Shaping a nanobody to a bacterial transcriptional repressor

How does a binder cover a patch of greasy side chains when charged ones stand all around it? Burying hydrocarbon and aromatic rings is generally favorable, but burying a charge without a partner is costly. Our target, a bacterial transcriptional repressor, poses just this problem.

The target sequence is: MINKALFARHGLRMTEQRELIYSTFVRMNGHQSVDSVYNECIKRGLRIGKTTIYRTLNLFVKLKLVDMLAIRGFPVLYETKKEHHHHFVCTKCHNIYDIKGCAIRGYMPGSKFHAKYHDIVFYGICDRCYNSDEKR

The starting nanobody is: DVQLVESGGGLVQPGGSLRLSCAASESILRLSLMAWYRQGPGEQRELVAVITPEGTTVYADSVKGRFTISRDNAKNMVYLLMSNLRPEDTAVYYCNRLFYDPWGQGTQVTVSS

Computed backbone of the complex, before any changes:
Amino acid sequence: MINKALFARHGLRMTEQRELIYSTFVRMNGHQSVDSVYNECIKRGLRIGKTTIYRTLNLFVKLKLVDMLAIRGFPVLYETKKEHHHHFVCTKCHNIYDIKGCAIRGYMPGSKFHAKYHDIVFYGICDRCYNSDEKR
Amino acid sequence: DVQLVESGGGLVQPGGSLRLSCAASESILRLSLMAWYRQGPGEQRELVAVITPEGTTVYADSVKGRFTISRDNAKNMVYLLMSNLRPEDTAVYYCNRLFYDPWGQGTQVTVSS
């Protein structure tokens, strides 16, 4: 009869996998997808499935250890929890940049709404790409 | 295995303060995500606070602004400073690595007049 002890002998415990996913993710830094974390785990010799990575990252979002980013044209991305900030997407090179501070500085959408948080994403041309186009 | 011993509980009046301690038998905990959990009478165990190896902290909404988790890696200690205590904070408090089952006896905190 198979029991939990037999399952534990065949691989990492769920808790150990979650700690390894967190440490891998933090080391990668930046904005990471499930696929990019999965590929990094493979490079490090960790055999952790995409479903487990997905569930674990979302658990960290629930715990407010990780932020989730929904940016048009990208898969769901994750980043380590940081001070409130916004994002800039270069439409030429497709890099995503962090913008420190709050662009609306406490603006509220009026008395009819009780906003809890906001996200701002700017789309345009980063300085590097803009300067390359100017030289031409 | 790492042994974790909770202490510092007691009886306190509403509005009072307590500092809970979690002593670890090994220094490996400085690399772990550490958590405090609590279980009130007839309730399910709930996560109260987390501290990451890099020092990021998060709290349950019910305790945010009143509780502070900290760690002292040199002493292999994790702390929970509880202030402005309320009767609903009455529970057994447990310390462990995040996602590991709490496995000590915990420390009882009782808030009553």

Every structure here is computed, and every change in binding is a prediction rather than a measurement. Numbering runs sequentially along each chain, without an antibody scheme.

The target's helices offer Y22, V26, L59, F60 and L63 among the polar T15, E16, R18, E19 and S23, while its loops add L65, K64 and K81. At the start, the nanobody's L33 in CDR1 and T52 and E54 in CDR2 meet target Y22. Its V50 and V58 rest on L65, and framework D61 pairs with K64. From CDR3, L98 touches L63, F99 lies against T15, R18, L59, F60 and L63, and Y100 reaches T15. Each step mutates the working design, the best nanobody so far, and is compared with it.

Step 1. L33R is predicted to bind far worse. The CDR1 leucine lies against the ring of target Y22, and with arginine there the model finds no reliable pose. A long, charged side chain probably suits this hydrophobic contact poorly. We keep the leucine.

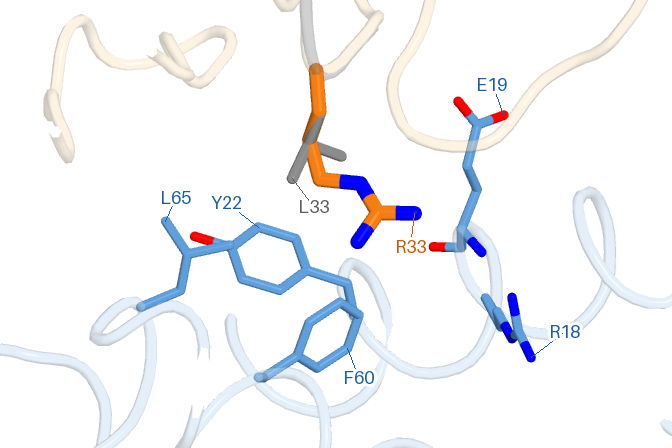
L33R overlaid on the earlier pose near target E19, Y22 and F60, with the old side chain gray, the new one orange and target residues blue. In every panel, a dashed line is a polar contact in that particular model; the text goes by what most predictions agree on, which may be fewer bonds.

Step 2. L33F+L98M is expected to be a weaker binder, and we set it aside. The two leucines touch target Y22 and L63 respectively, whereas the variant's placement is uncertain. Both replacements are hydrophobic, so greasiness alone seems insufficient, though we cannot say which change is responsible.

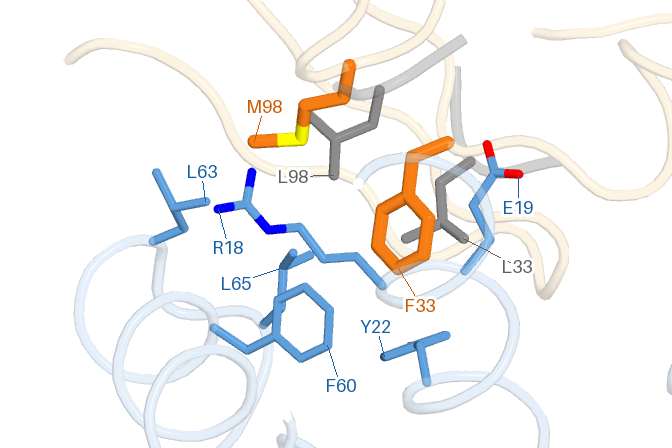
L33F+L98M among target Y22, F60, L63 and L65.

Step 3. With S32D+V58G, the nanobody is predicted to bind much worse, and no dependable complex emerges. S32 only grazes target E19, but aspartate would put like charges close together. In CDR2, glycine removes the side chain that covers target K64 and L65. Either could hurt, and neither is kept.

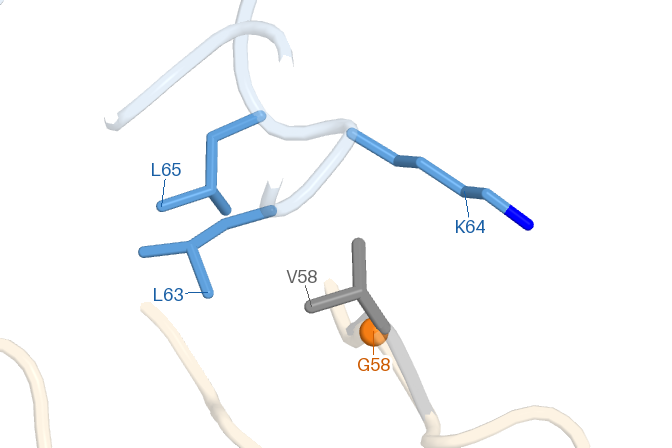
V58G overlaid on the earlier pose, beside target L63, K64 and L65.

Step 4. T52Y is expected to be a far weaker binder. The small CDR2 threonine sits against target Y22. We might imagine two tyrosine rings stacking, but the variant has no trustworthy pose, perhaps because there is too little room. Threonine stays.

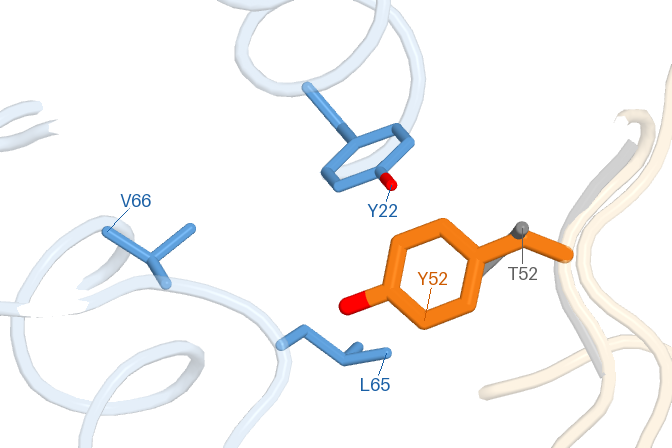
T52Y overlaid on the earlier pose, near target Y22, L65 and V66.

Step 5. L33I is predicted to bind better. Isoleucine keeps the contact with target Y22, also reaches F60, and makes a backbone hydrogen bond to E19. Over in CDR3, the nanobody's R97 now touches target T15 and forms a salt bridge with E16. Leucine and isoleucine are isomers, so the gain presumably comes from shape: branching nearer the backbone may seat the loop more snugly. This becomes the working design.

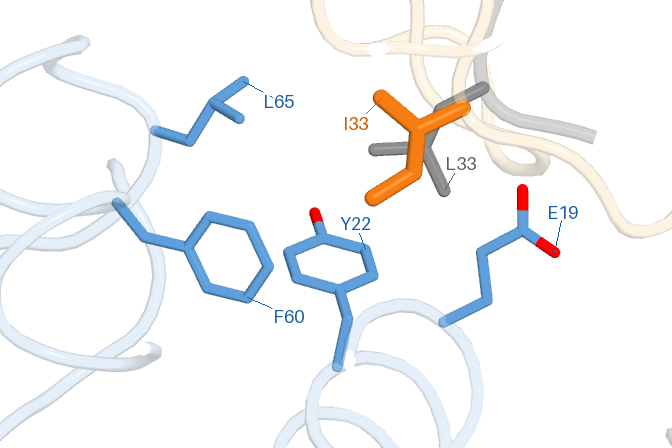
L33I with target E19, Y22, F60 and L65.

Step 6. E54V is predicted to bind about as well as the working design. The CDR2 glutamate both touches target Y22 and hydrogen-bonds to it, while valine retains only the packing. That bond apparently adds little, perhaps because water can satisfy the same groups. With nothing gained, E54 remains.

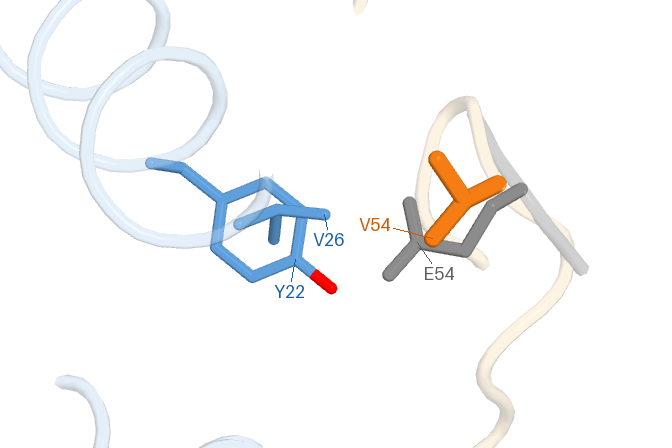
E54V beside target Y22 and V26.

Step 7. S32Y+L98K gives what is expected to be a much weaker binder, and it is dropped. Tyrosine adds bulk where serine just brushes target E19, and lysine brings a charge to the CDR3 position resting on target L63. Crowding and charge burial are both plausible, but the model cannot place the variant well enough to show either.

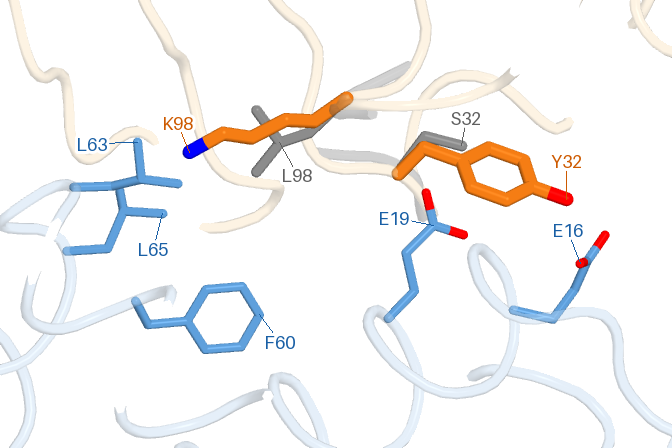
S32Y+L98K overlaid on the earlier pose, with target E16, E19, F60 and L63.

Step 8. I33E+Y100E is predicted to bind far worse. One glutamate replaces the isoleucine against target Y22 and F60, and the other replaces the ring against T15. No convincing pose results. The pair trades packing surface for negative charge near target E16 and E19, a likely liability, so we leave both out.

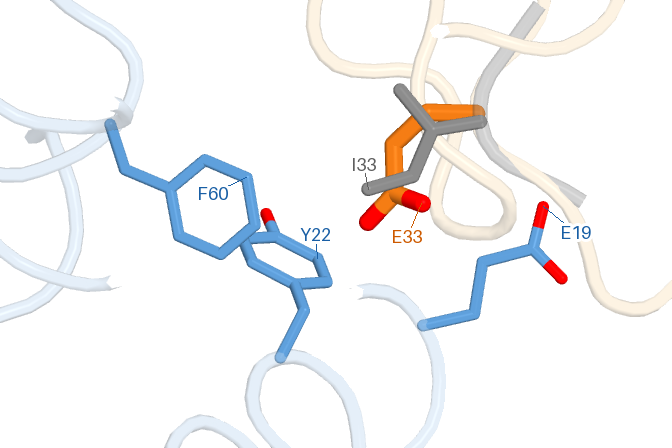
I33E overlaid on the earlier pose, near target E19, Y22 and F60.

Step 9. S32A+Y100H is expected to be a stronger binder. Alanine, like serine, hardly meets target E19. Histidine keeps the tyrosine's packing on target T15 and adds a hydrogen bond to it, as a small ring with polar nitrogens can. The nanobody's P53 also comes against target Y22. The new bond is an attractive explanation, but neither mutation is tested alone. Both enter the working design.

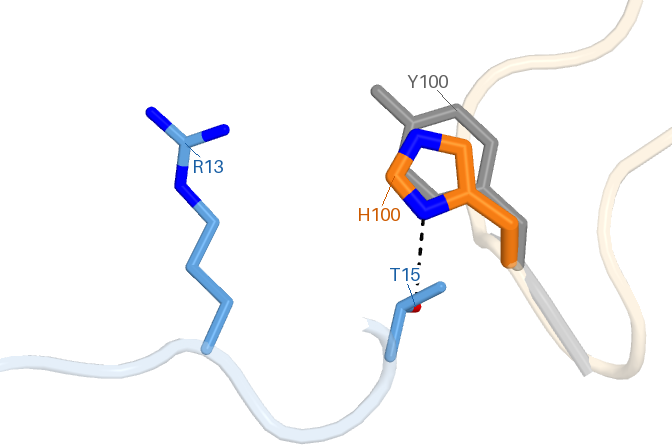
Y100H beside target R13 and T15.

Step 10. For T52N, the nanobody is predicted to bind much worse. Threonine's contact with target Y22 gives way to an unresolved binding arrangement. Asparagine is far smaller than the tyrosine of step 4, so bulk alone is an unlikely explanation. The position may need threonine's compact, branched shape, and we retain it.

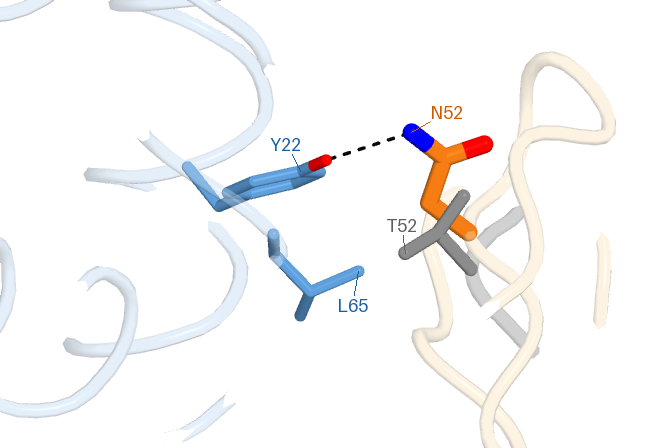
T52N near target Y22 and L65.

Step 11. V50I leaves predicted binding essentially unchanged. The larger CDR2 side chain still touches target L65 and extends to L63. Meanwhile the nanobody's I33 packs against E19, and the backbone of its L98 hydrogen-bonds to R18. These extra contacts bring no clear advantage, and valine stays.

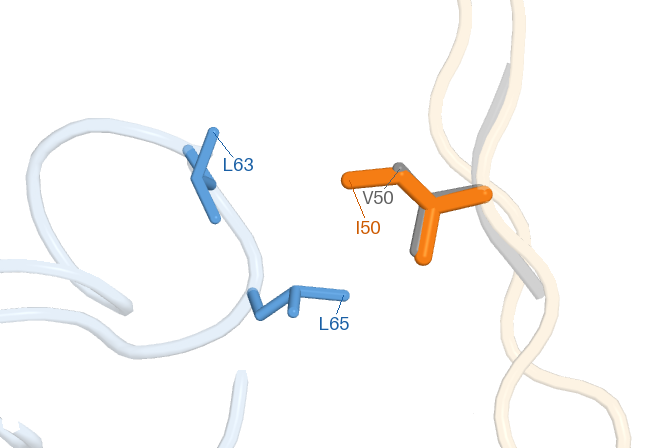
V50I with target L63 and L65.

Step 12. I33V is expected to be a far weaker binder. Valine keeps the backbone bond to target E19 and packs on E19 and Y22, but it no longer reaches F60, and the pose shifts. The nanobody's T52 moves from Y22 to V26, P53 leaves Y22, and E54 loses its hydrogen bond. New contacts from its L47 to L65 and its V50 to Y22 apparently do not compensate. Branching seems to need enough reach to go with it, so we keep isoleucine.

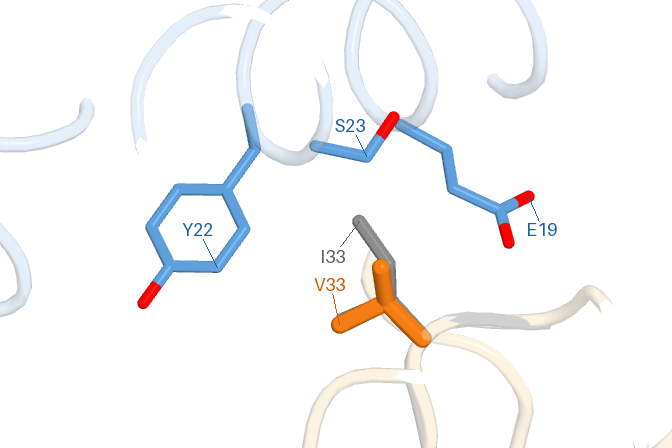
I33V near target E19, Y22 and S23, with the earlier binder overlaid on the new pose.

Step 13. T52I+L98T is predicted to bind far worse and is discarded. Isoleucine replaces the hydroxyl-bearing side chain against target Y22, while threonine shortens and polarizes the one against L63. With no reliable pose and two changes at once, we cannot apportion the loss.

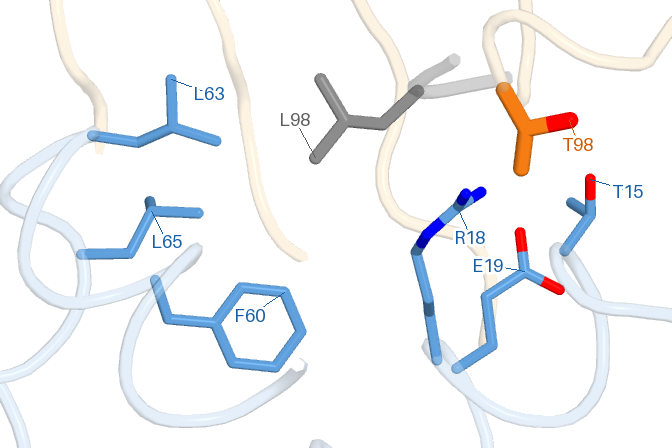
L98T overlaid on the earlier pose, with target R18, F60, L63 and L65.

Step 14. With I28N+L29F+T56L, the nanobody is predicted to bind better. CDR1 positions 28 and 29 have no lasting target contact before or after. In CDR2, T56 only skims target Y22, L65 and K81, whereas leucine packs against L65 and K81, presumably using the lysine's hydrocarbon stem. The nanobody's L98 gains a backbone bond to R18, and its R97 loses the salt bridge to E16. Leucine offers the most visible explanation, though the other mutations could act through loop shape. All three are carried forward.

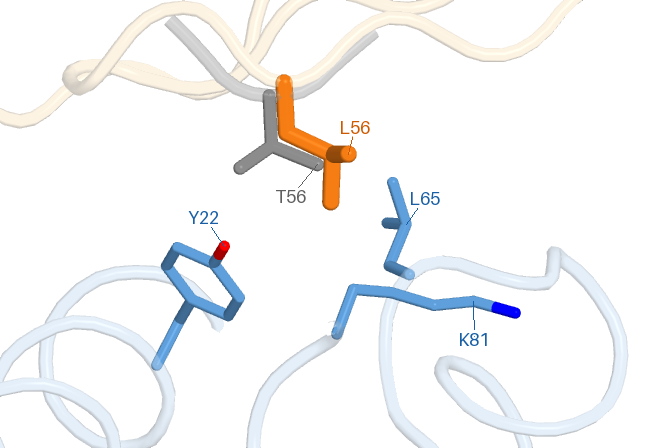
T56L with target Y22, L65 and K81.

Step 15. I33T+T52S+L56S is expected to be a much weaker binder. Each mutation strips hydrocarbon from a contact: position 33 with target Y22 and F60, 52 with Y22, and 56 with L65 and K81. The model no longer settles on a complex, which fits a loss of hydrophobic packing without singling out one position. None is kept.

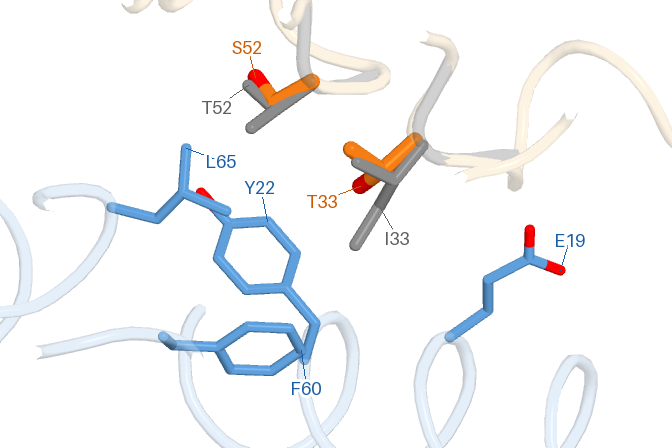
I33T+T52S overlaid on the earlier pose, near target E19, Y22, F60 and L65.

Step 16. L31P is predicted to bind worse. This CDR1 leucine only brushes target E19 and S23, and proline makes no steady contact. The effects spread, however: the nanobody's I33 and L98 lose their backbone bonds to E19 and R18, and its R97 leaves T15, although F99 gains packing on R18. Proline restricts the backbone and may distort the loop that presents I33. We stay with leucine.

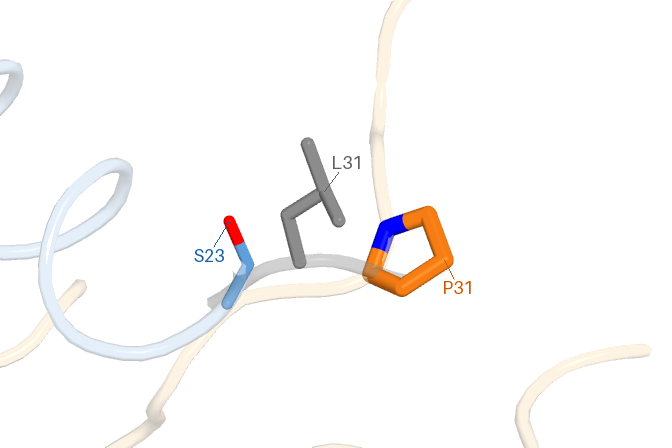
L31P beside target S23.

Step 17. I33A+F99Y+H100K is expected to be a far weaker binder, with no credible pose. Alanine cuts away most of the side chain touching target Y22 and F60. Tyrosine adds a hydroxyl to the ring packed on L59 and L63, and lysine replaces the histidine bonded to T15. Any of these could matter, and the working design stands.

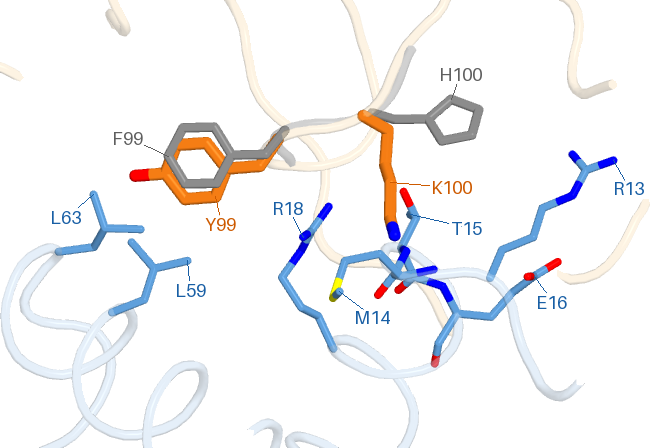
F99Y+H100K overlaid on the earlier pose, with target T15, R18, L59 and L63.

The best design is therefore the one from step 14, carrying I28N+L29F+S32A+L33I+T56L+Y100H. It is predicted to bind far better than the starting nanobody, and its interface is modelled with confidence.

Its sequence is: DVQLVESGGGLVQPGGSLRLSCAASESNFRLAIMAWYRQGPGEQRELVAVITPEGLTVYADSVKGRFTISRDNAKNMVYLLMSNLRPEDTAVYYCNRLFHDPWGQGTQVTVSS

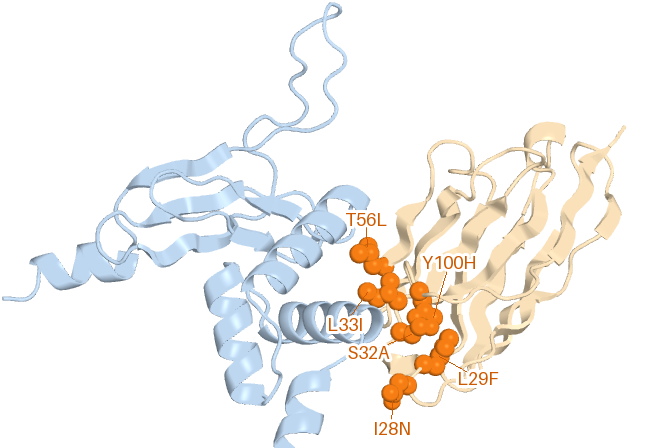
The whole final complex, with the target pale blue, the nanobody pale orange and the side chains that differ from the start as orange spheres.

So what does this target want? The predictions favor closely fitted, uncharged side chains over its hydrophobic patch. The clearest preference is isoleucine at nanobody position 33, against target Y22 and F60, ahead of leucine and far ahead of valine. Threonine is favored at 52, meeting Y22 alongside P53. The nanobody's V50, L56 and V58 cover target L65, while L98 and F99 cover L63, with F99 also on L59. These positions appear to suit hydrophobic residues, though the evidence at 56, 58, 98 and 99 comes from combined mutations.

Around that core, the favored design uses polar contacts: backbone bonds to target E19 and R18, H100 bonded to T15, and R97 finally paired with E19. There is some freedom, since isoleucine at 50 and valine at 54 each leave predicted binding about the same. The predictions argue against charge or a shortened side chain at 33, tyrosine or asparagine at 52, and proline at 31, and they give reason for caution about making the hydrophobic contacts smaller or more polar.